User: The target is acylphosphatase from a bacterial candidate phylum: MAMAKARAIVRITGEVQGVGFRNFTVRKARPLGLSGYVQNLRDGSVRAEIEGERDQIEKLLEILKTEGPGQIENLEVIWSDYLDEFTGFGIQM

The starting binder is a nanobody, numbered sequentially along its chain: QVQLQESGGGLVQAGGSLRLSCAASGSTSSIFKMGWYRQAPGKQREFVAISNDGFIRYAGSVKGRFTISRDNAKNTVYLQMNSLEPEDTAVYYCNVITTSAEYWGQGTQVTVSA

In silico complex, binder last:
């Protein structure tokens, strides 16, 4: 089911800042054809907004859970409409 | 729950200016992104401007003409639109993202006449 584009708004908690998590996310997202950003938040969590094919977004999230640096405690996803908001995928400071 | 109240739309001649406001109320303690999107008739909703913590981004078509600003004490985001063109005609939507949810306003019409 690679036909549906989507947008995922993701919040990740745990030991996820200062461990290379944002760089890892970028390196895995780009080959999957995904656009968006990943950002550290003041409360210690990581936020991402990710656009692209829904199944590729789901693949990225699984890669983050299973191969990502640090220790994910929780990963929450809000699914939303694809808006073609982003060019490329990068770290948002 | 967050409620959004947009205001400031209207009819203006090309070259004119408008200022949009979007006030968020309710459970606002975790807002981290506030922004503006727009949808013209027959077109897909498109990005206009966003304000994240310490970061502002604009669509290429509005850069230099529109300015987003944010009053965190009032949980209000503004869009100052200068040098308006007929192509800016659209319904403008406020978007707010908290740690747990995304919210959209009802939209405010902006019409720019030649």
């Amino acid at each position: 089911m690679a036909m549906a584009k989507a947008r995922a708004i993701v919040r990740i908690t745990g030991e996820v800042q200062g461990v290379g998590f944002r760089n890892f996310t970028v390196r895995k997202a780009r080959p999957l054809g995904l656009s968006g950003y990943v950002q550290n938040l003041r409360d210690g969590s990581v936020r991402a907004e990710i656009e692209g094919e829904r199944d590729q977004i789901e693949k990225l999230l699984e890669i983050l859970k299973t191969e990502g640096p640090g220790q994910i405690e929780n990963l929450e996803v809000i699914w939303s409409d694809y808006l073609d908001e982003f060019t490329g995928f990068g770290i948002q400071m | 729950q967050v409620q959004l109240q947009e205001s400031g739309g209207g009819l203006v001649q090309a070259g004119g200016s408008l200022r949009l406001s979007c006030a968020a109320s309710g459970s606002t303690s975790s807002i981290f992104k506030m922004g503006w999107y727009r949808q013209a008739p027959g077109k897909q909703r498109e990005f206009v401007a966003i304000s994240n913590d310490g970061f502002i981004r604009y669509a290429g078509s509005v850069k230099g003409r529109f300015t987003i600003s944010r009053d965190n004490a009032k949980n209000t985001v503004y869009l100052q639109m200068n040098s308006l063109e007929p192509e800016d005609t659209a319904v403008y939507y406020c978007n707010v993202i908290t740690t747990s949810a995304e919210y959209w306003g009802q939209g405010t019409q902006v019409t720019v006449s030649a």

Advisor: All structures and binding changes here are computed, and none is confirmed by measurement.

User: The first mutant swaps binder Ile50 to Leu and Asp53 to Gly, both in CDR2. Ile50 grazes target Glu85, and Asp53 forms a salt bridge with target Arg42. Better, worse or a tie?

Advisor: Worse, by prediction, so the parent sequence stays. Leu50 still grazes Glu85, but Gly53 holds nothing steadily, and binder Arg57 loses its salt bridge to Glu85. The lost charge pairs may be the cost.

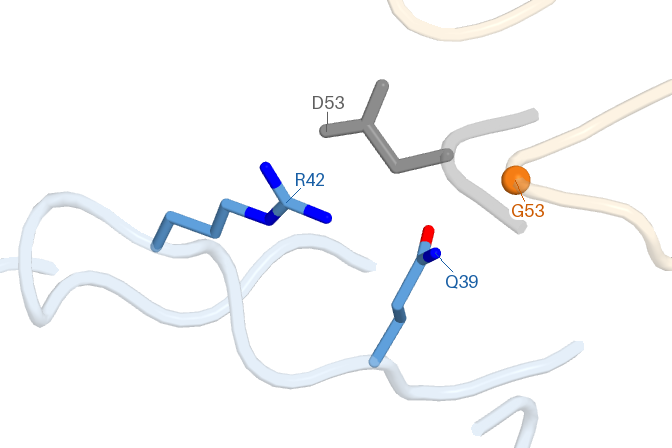
Asp53 to Gly near target Gln39 and Arg42, with the old side chain gray, the new one orange and target residues blue. In every panel, a dashed line is a polar contact in that particular model; the discussion ignores those that don't recur across predictions.

User: Suppose CDR3 takes Ile97 to Asn and Thr99 to Glu. They rest against target Ile9 and Arg11, respectively. What happens to binding?

Advisor: It is predicted to weaken. Neither new residue keeps a steady contact, and the binder shifts, loosening its framework's hold on target Leu83 and Glu85. Polar Asn is probably a poor partner for hydrophobic Ile9.

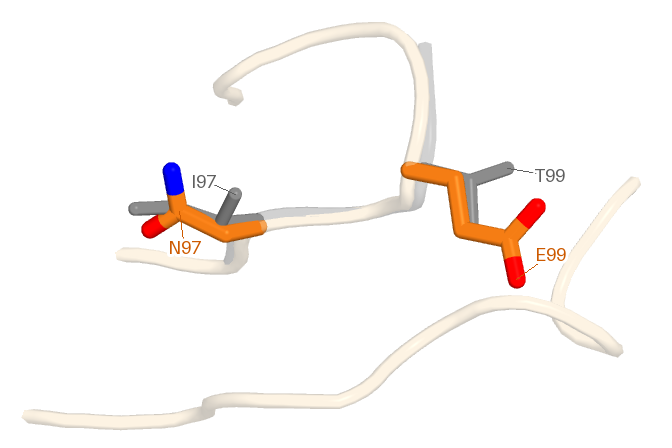
Thr99 to Glu and Ile97 to Asn, with no target residue near enough to draw.

User: In CDR3, Asn95 has no steady contact, while Glu102 salt-bridges target Arg7, lies against Ile9 and hydrogen-bonds to Ser80. Do Asn95 to Pro and Glu102 to Lys improve recognition?

Advisor: No, predicted recognition worsens greatly, with no reliable binding arrangement. Lys would put a positive charge beside Arg7, and Pro could distort the base of the loop.

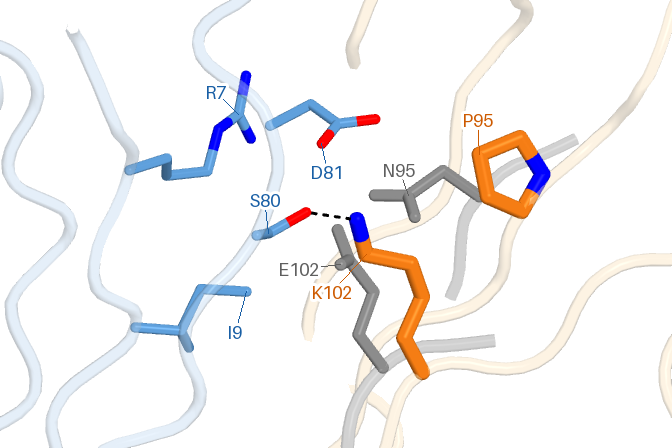
Glu102 to Lys and Asn95 to Pro, with target Arg7, Ile9 and Ser80.

User: Now Glu102 to Lys comes with Phe55 to Thr, in CDR2, where the ring leans on target Gln92. Is binding gained or reduced?

Advisor: Sharply reduced in the prediction, again without a dependable complex. The shared charge reversal makes Lys102 the likelier culprit, though it never appears alone.

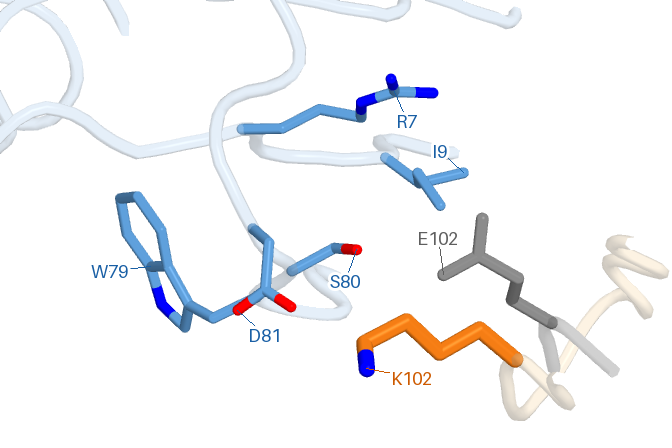
Glu102 to Lys, with target Arg7, Ile9 and Ser80.

User: How would you tag Phe32 to Ile with Ile97 to Tyr? Phe32, in CDR1, lies along target Arg47, and Ile97 meets Ile9.

Advisor: Far worse, as computed, and the binder's placement becomes uncertain. A bulky Tyr ring may not fit the space beside Ile9, although Ile32 could contribute too.

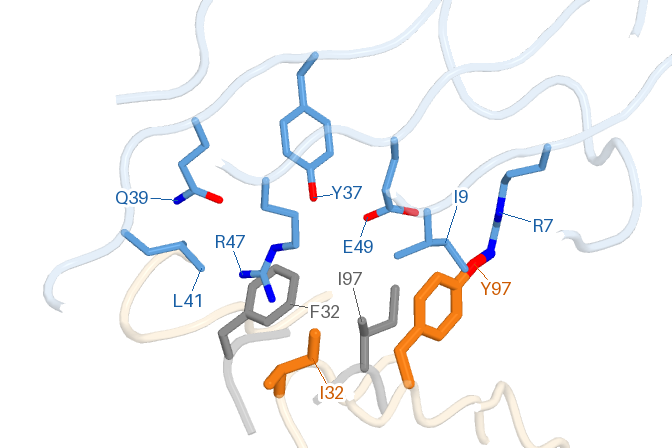
Ile97 to Tyr and Phe32 to Ile, with target Ile9, Arg47 and Glu49.

User: Suppose Phe32 to Ile is paired with Glu102 to Gln instead, changing the residues that meet target Arg47 and Arg7. What then?

Advisor: Binding is expected to weaken. Ile32 still touches Arg47, and Gln102 keeps Ile9 and Ser80, but the Arg7 salt bridge disappears, as does binder Arg57's contact with target Phe86. Since Gln has nearly Glu's shape, the negative charge probably matters.

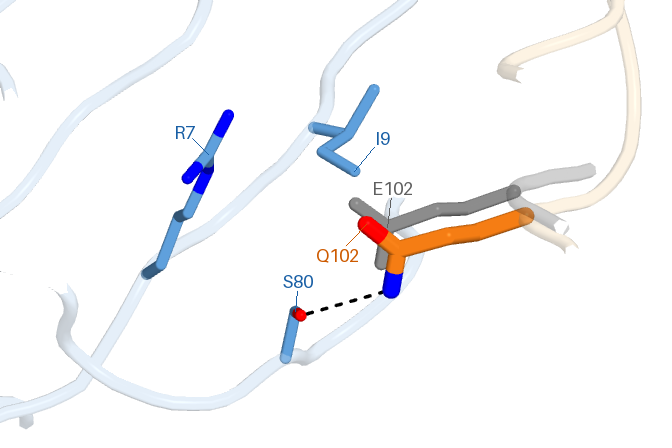
Glu102 to Gln, with target Arg7, Ile9 and Ser80.

User: Do Phe55 to Gly and Ile97 to Val improve recognition? The old side chains touch target Gln92 and Ile9, respectively.

Advisor: No, predicted recognition is about the same, and the parent sequence stays. Val97 preserves the hydrophobic contact with Ile9. Gly55 lets go of Gln92, suggesting that the ring adds little here.

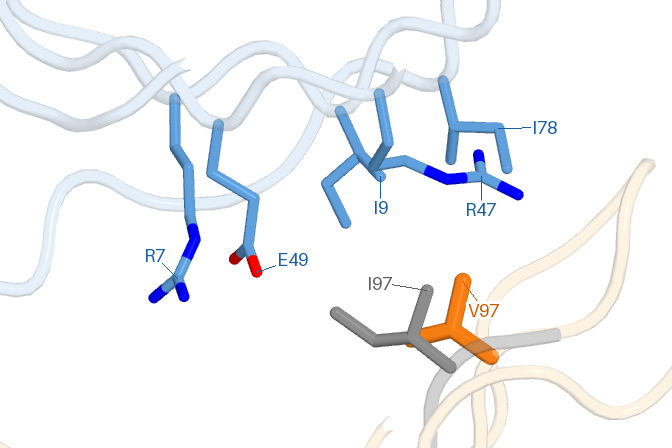
Ile97 to Val, with target Ile9, Arg47 and Glu49.

User: Is binding gained or reduced with Phe32 to Gln and Asp53 to Trp? Phe32 rests on target Arg47, and Asp53 pairs with Arg42.

Advisor: Gained, the prediction says, and this mutant becomes the parent sequence. Gln32 hydrogen-bonds to target Tyr37, Gln39 and Arg47, and touches Leu41. Trp53 lies against Arg42, and binder Ile97 now reaches target Glu49. An amide can make bonds that Phe cannot, which may help, but the swaps' shares are inseparable.

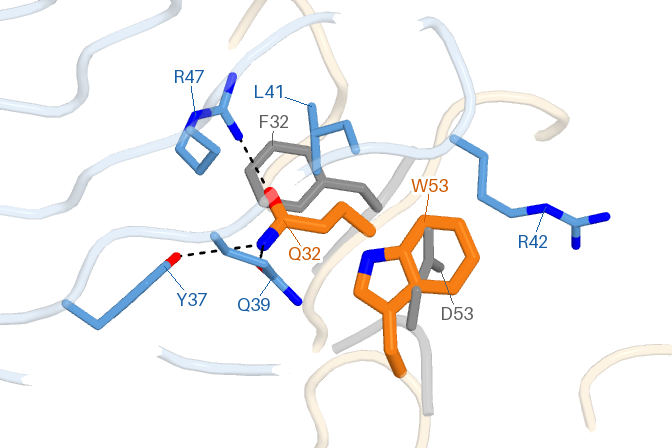
Phe32 to Gln and Asp53 to Trp, with target Tyr37, Gln39, Leu41, Arg42 and Arg47.

User: Tag Gln32 to Tyr with Lys33 to Ser. Gln32 makes those hydrogen bonds, and its CDR1 neighbor Lys33 salt-bridges target Glu49 and Glu85, close to the like-charged Arg7.

Advisor: Predicted to be far worse, with no trustworthy fit. Short, neutral Ser cannot bridge the glutamates, which seems a likely cause, and Tyr may not suit the spot Gln occupied.

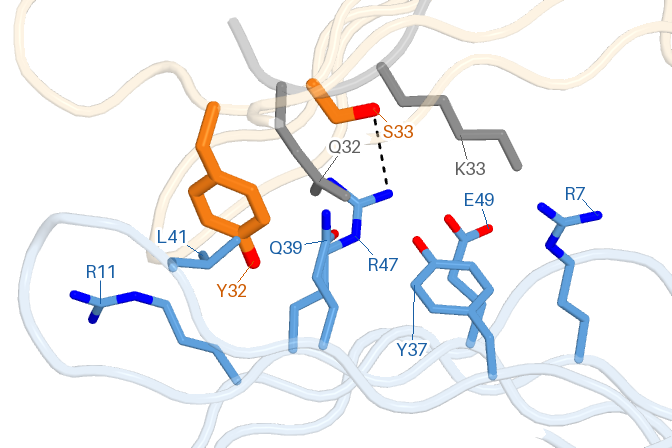
Gln32 to Tyr and Lys33 to Ser, with target Tyr37, Gln39, Arg47 and Glu49.

User: Suppose we introduce Trp53 to Pro and Thr99 to Gln. Trp53 touches target Arg42, and Thr99's backbone hydrogen-bonds to Arg47. What happens?

Advisor: Binding would probably weaken severely, and the prediction settles on no clear complex. Pro may bend CDR2 unfavorably, or the longer Gln may disturb CDR3, but there are no contacts to judge by.

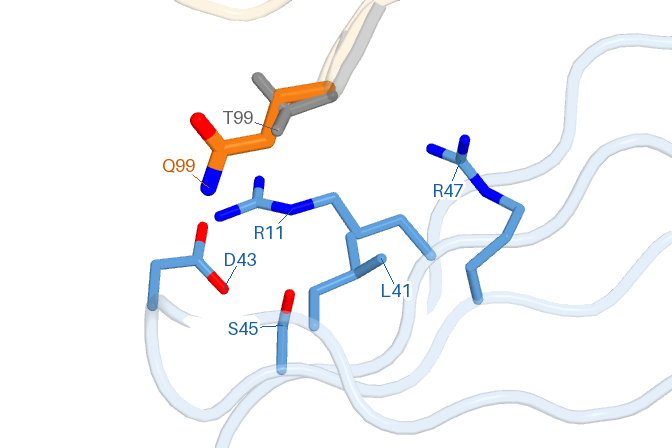
Thr99 to Gln, with target Arg11, Leu41 and Arg47.

User: Do Ile97 to Leu and Glu102 to Arg improve recognition? Ile97 touches target Ile9 and Glu49, and Glu102 still holds Arg7, Ile9 and Ser80.

Advisor: No, computed recognition is much poorer, and the docking is unreliable. Leu is a mild change, whereas Arg102 would face another positive charge in Arg7. That repulsion would fit the Lys102 mutants too.

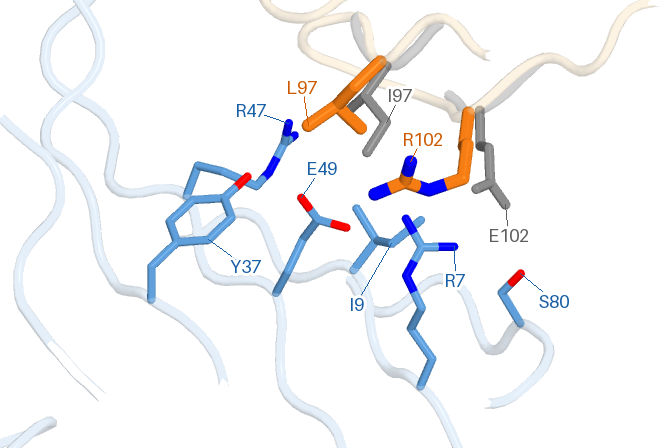
Glu102 to Arg and Ile97 to Leu, with target Arg7, Ile9, Glu49 and Ser80.

User: Is binding gained or reduced with Trp53 to Tyr and Arg57 to Met? Trp53 meets target Arg42. Arg57, also in CDR2, bonds to Glu85's side chain and backbone and touches Phe86.

Advisor: Neither, as predicted binding hardly moves, so the parent sequence is kept. Tyr53 settles against target Leu41, Met57 retains only Phe86, and binder Gln32 loses its bond to target Tyr37. Arg57's salt bridge appears dispensable, unless Tyr53 compensates.

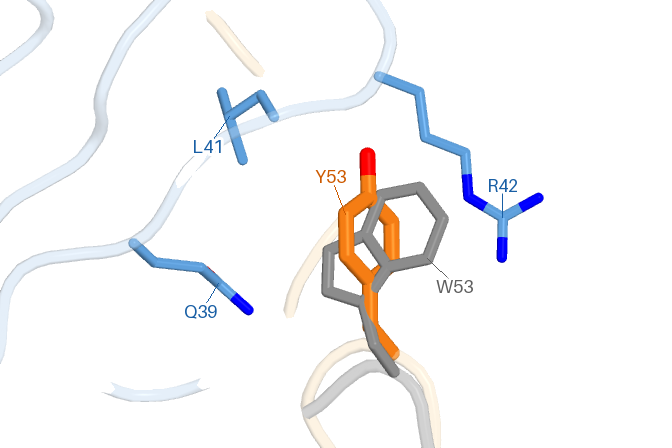
Trp53 to Tyr, with target Gln39, Leu41 and Arg42.

User: Which tag fits Asn52 to Ser with Asn95 to Pro? Asn52, in CDR2, hydrogen-bonds to target Gln39, and Asn95 brushes Arg7.

Advisor: Far worse, with no convincing complex predicted. Both Pro95 mutants fare this way, so backbone strain is plausible, though the shorter Ser52 might also miss Gln39.

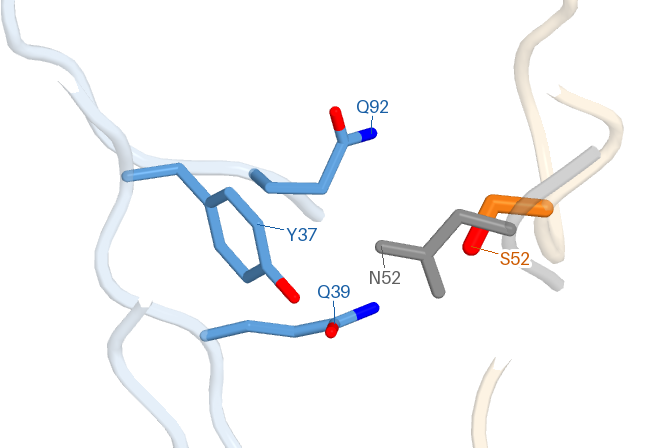
Asn52 to Ser, with target Tyr37, Gln39 and Gln92.

User: Suppose the swaps are Trp53 to Gln and Ile97 to Leu. Trp53 rests on target Arg42, and Ile97 on Ile9 and Glu49. How does binding respond?

Advisor: It is predicted to improve, and both swaps enter the parent sequence. Gln53 lies against target Gln39 and hydrogen-bonds to Asn40's backbone, while Leu97 keeps the old contacts and adds Arg47. Binder Asn52 gains a bond to target Tyr37, and Lys33 sits less snugly against Glu49. Either new side chain may fit better, and the result further implicates Arg102 in the earlier Leu97 mutant.

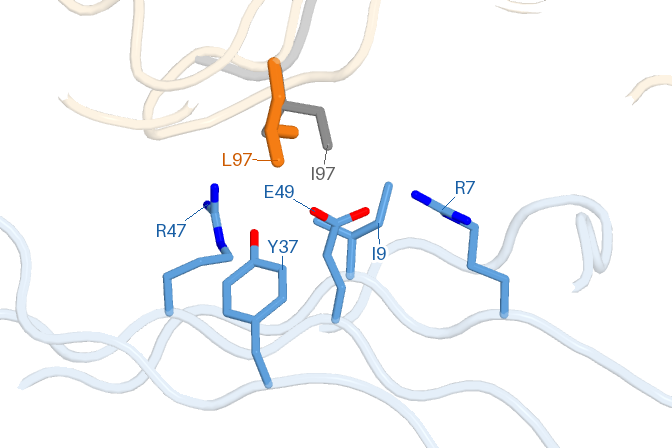
Ile97 to Leu, with target Ile9, Arg47 and Glu49.

User: Do Phe55 to His and Arg57 to Gln improve recognition? Phe55 touches target Gln92, and Arg57 holds Glu85 and Phe86.

Advisor: No, modelled recognition drops steeply, and the binder sits differently. His55 has no steady partner, and Gln57 meets target Leu83. Gly55 and Met57 were each tolerated in other mutants, so the lost contacts alone don't explain this.

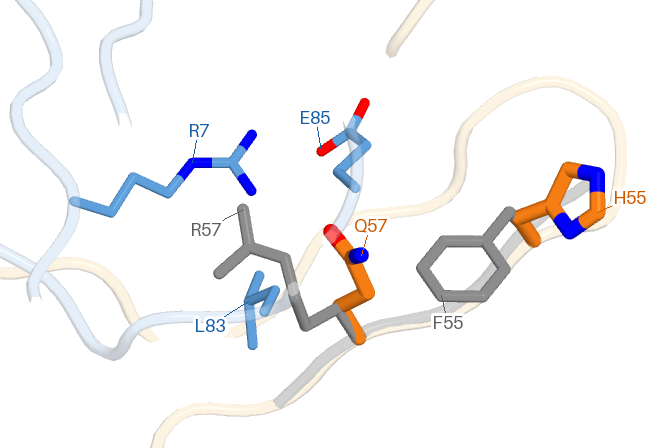
Arg57 to Gln and Phe55 to His, with target Arg7, Leu83 and Glu85.

User: Is binding gained or reduced with Asn52 to Asp and Thr99 to Ala? Asn52 hydrogen-bonds to target Tyr37 and Gln39, while Thr99 touches Arg11 and bonds to Arg47 through its backbone.

Advisor: Neither; it is predicted to be about unchanged, and neither swap is kept. Asp52 salt-bridges Arg47, while Ala99 only skims target Arg11 and Glu76. Binder Gln32 loses target Tyr37, Gln39 and Leu41, but binder Gln44 and Gln53 pick up contacts. Gains and losses seem to cancel.

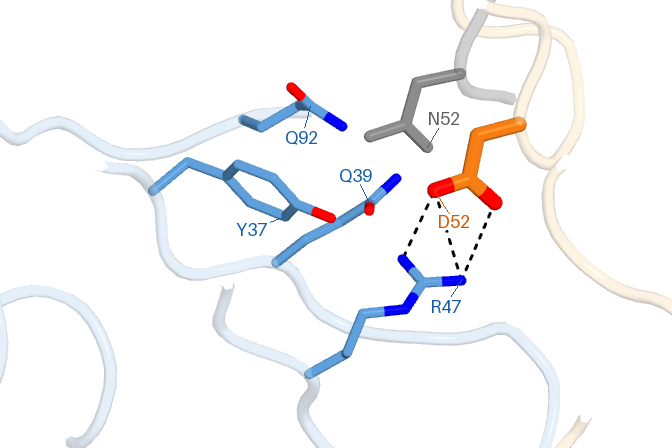
Asn52 to Asp, with target Tyr37, Gln39 and Arg47.

User: Tag Gln32 to Val with Arg57 to Tyr. Gln32 bonds to target Tyr37, Gln39 and Arg47 and touches Leu41, while Arg57 holds Glu85 and Phe86.

Advisor: Better, by prediction, making this the parent sequence. Val32 keeps only Leu41, a natural hydrophobic partner. Tyr57 lies against target Gln92 and hydrogen-bonds to it. Binder Gln53 gains a bond to target Met93's backbone, while Leu97 leaves Arg47. A firmer hold on the target's C-terminal end may outweigh the lost bonds, and Gln32's hydrogen bonds look replaceable.

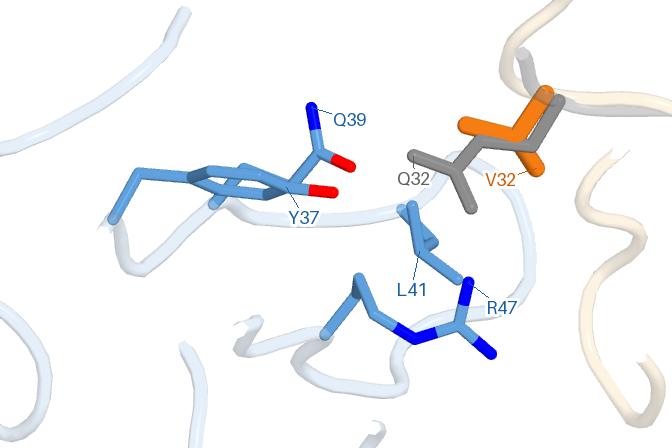
Gln32 to Val, with target Tyr37, Gln39, Leu41 and Arg47.

User: Suppose we make Lys33 to Asn and Ala101 to Gly. Lys33 bridges target Glu49 and Glu85, and Ala101, in CDR3, brushes Ile78. What happens to binding?

Advisor: It is expected to weaken drastically, with no dependable placement. Ala101 offers little contact, though Gly could loosen the loop. As with Ser33, losing the positive charge between the glutamates is the likelier explanation.

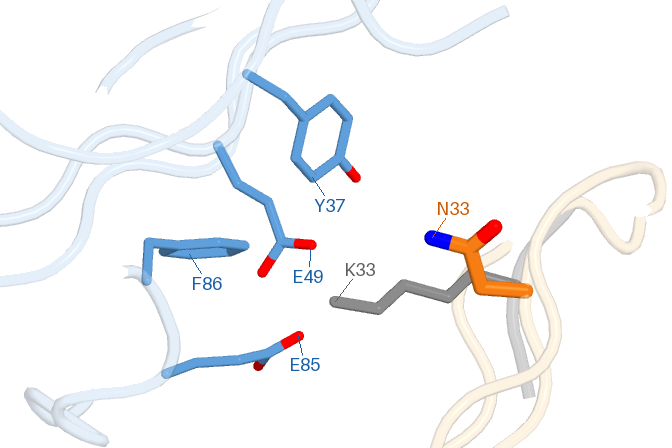
Lys33 to Asn, with target Tyr37, Glu49, Glu85 and Phe86.

User: Which design is best overall?

Advisor: The parent sequence carrying Phe32 to Val, Asp53 to Gln, Arg57 to Tyr and Ile97 to Leu. It is predicted to bind far better than the start, with a confidently modelled interface: QVQLQESGGGLVQAGGSLRLSCAASGSTSSIVKMGWYRQAPGKQREFVAISNQGFIYYAGSVKGRFTISRDNAKNTVYLQMNSLEPEDTAVYYCNVLTTSAEYWGQGTQVTVSA

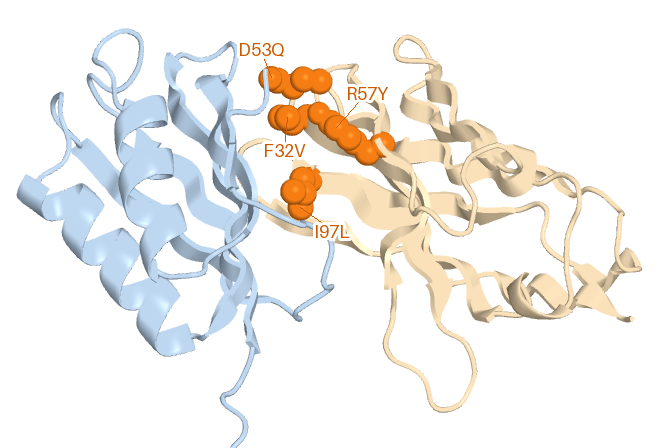
The final complex, with the target pale blue, the binder pale orange and side chains that differ from the start as orange spheres.

User: What does this target want from a binder?

Advisor: The predictions favor matched charges: binder Lys33 between target Glu49 and Glu85, and binder Glu102 beside target Arg7 and Ser80. Binder position 97 suits a medium-sized aliphatic side chain against target Ile9. The binder's framework residues Tyr37, Arg45, Phe47 and Trp104, never swapped, cover target Leu83 and Glu85, while the backbone of binder Thr98 and Thr99 bonds to target Arg47.

Other positions allow more variety. The favored combination puts binder Val32 against target Leu41, binder Asn52 and Gln53 by target Gln39 and Asn40, and binder Phe55 and Tyr57 against target Met93 and Gln92.

The predictions argue against a neutral residue at binder position 33, a neutral or especially a positive one at 102, Asn or Tyr at 97, and Pro at 53 or 95. Every swap came with a partner, so these preferences remain inferences.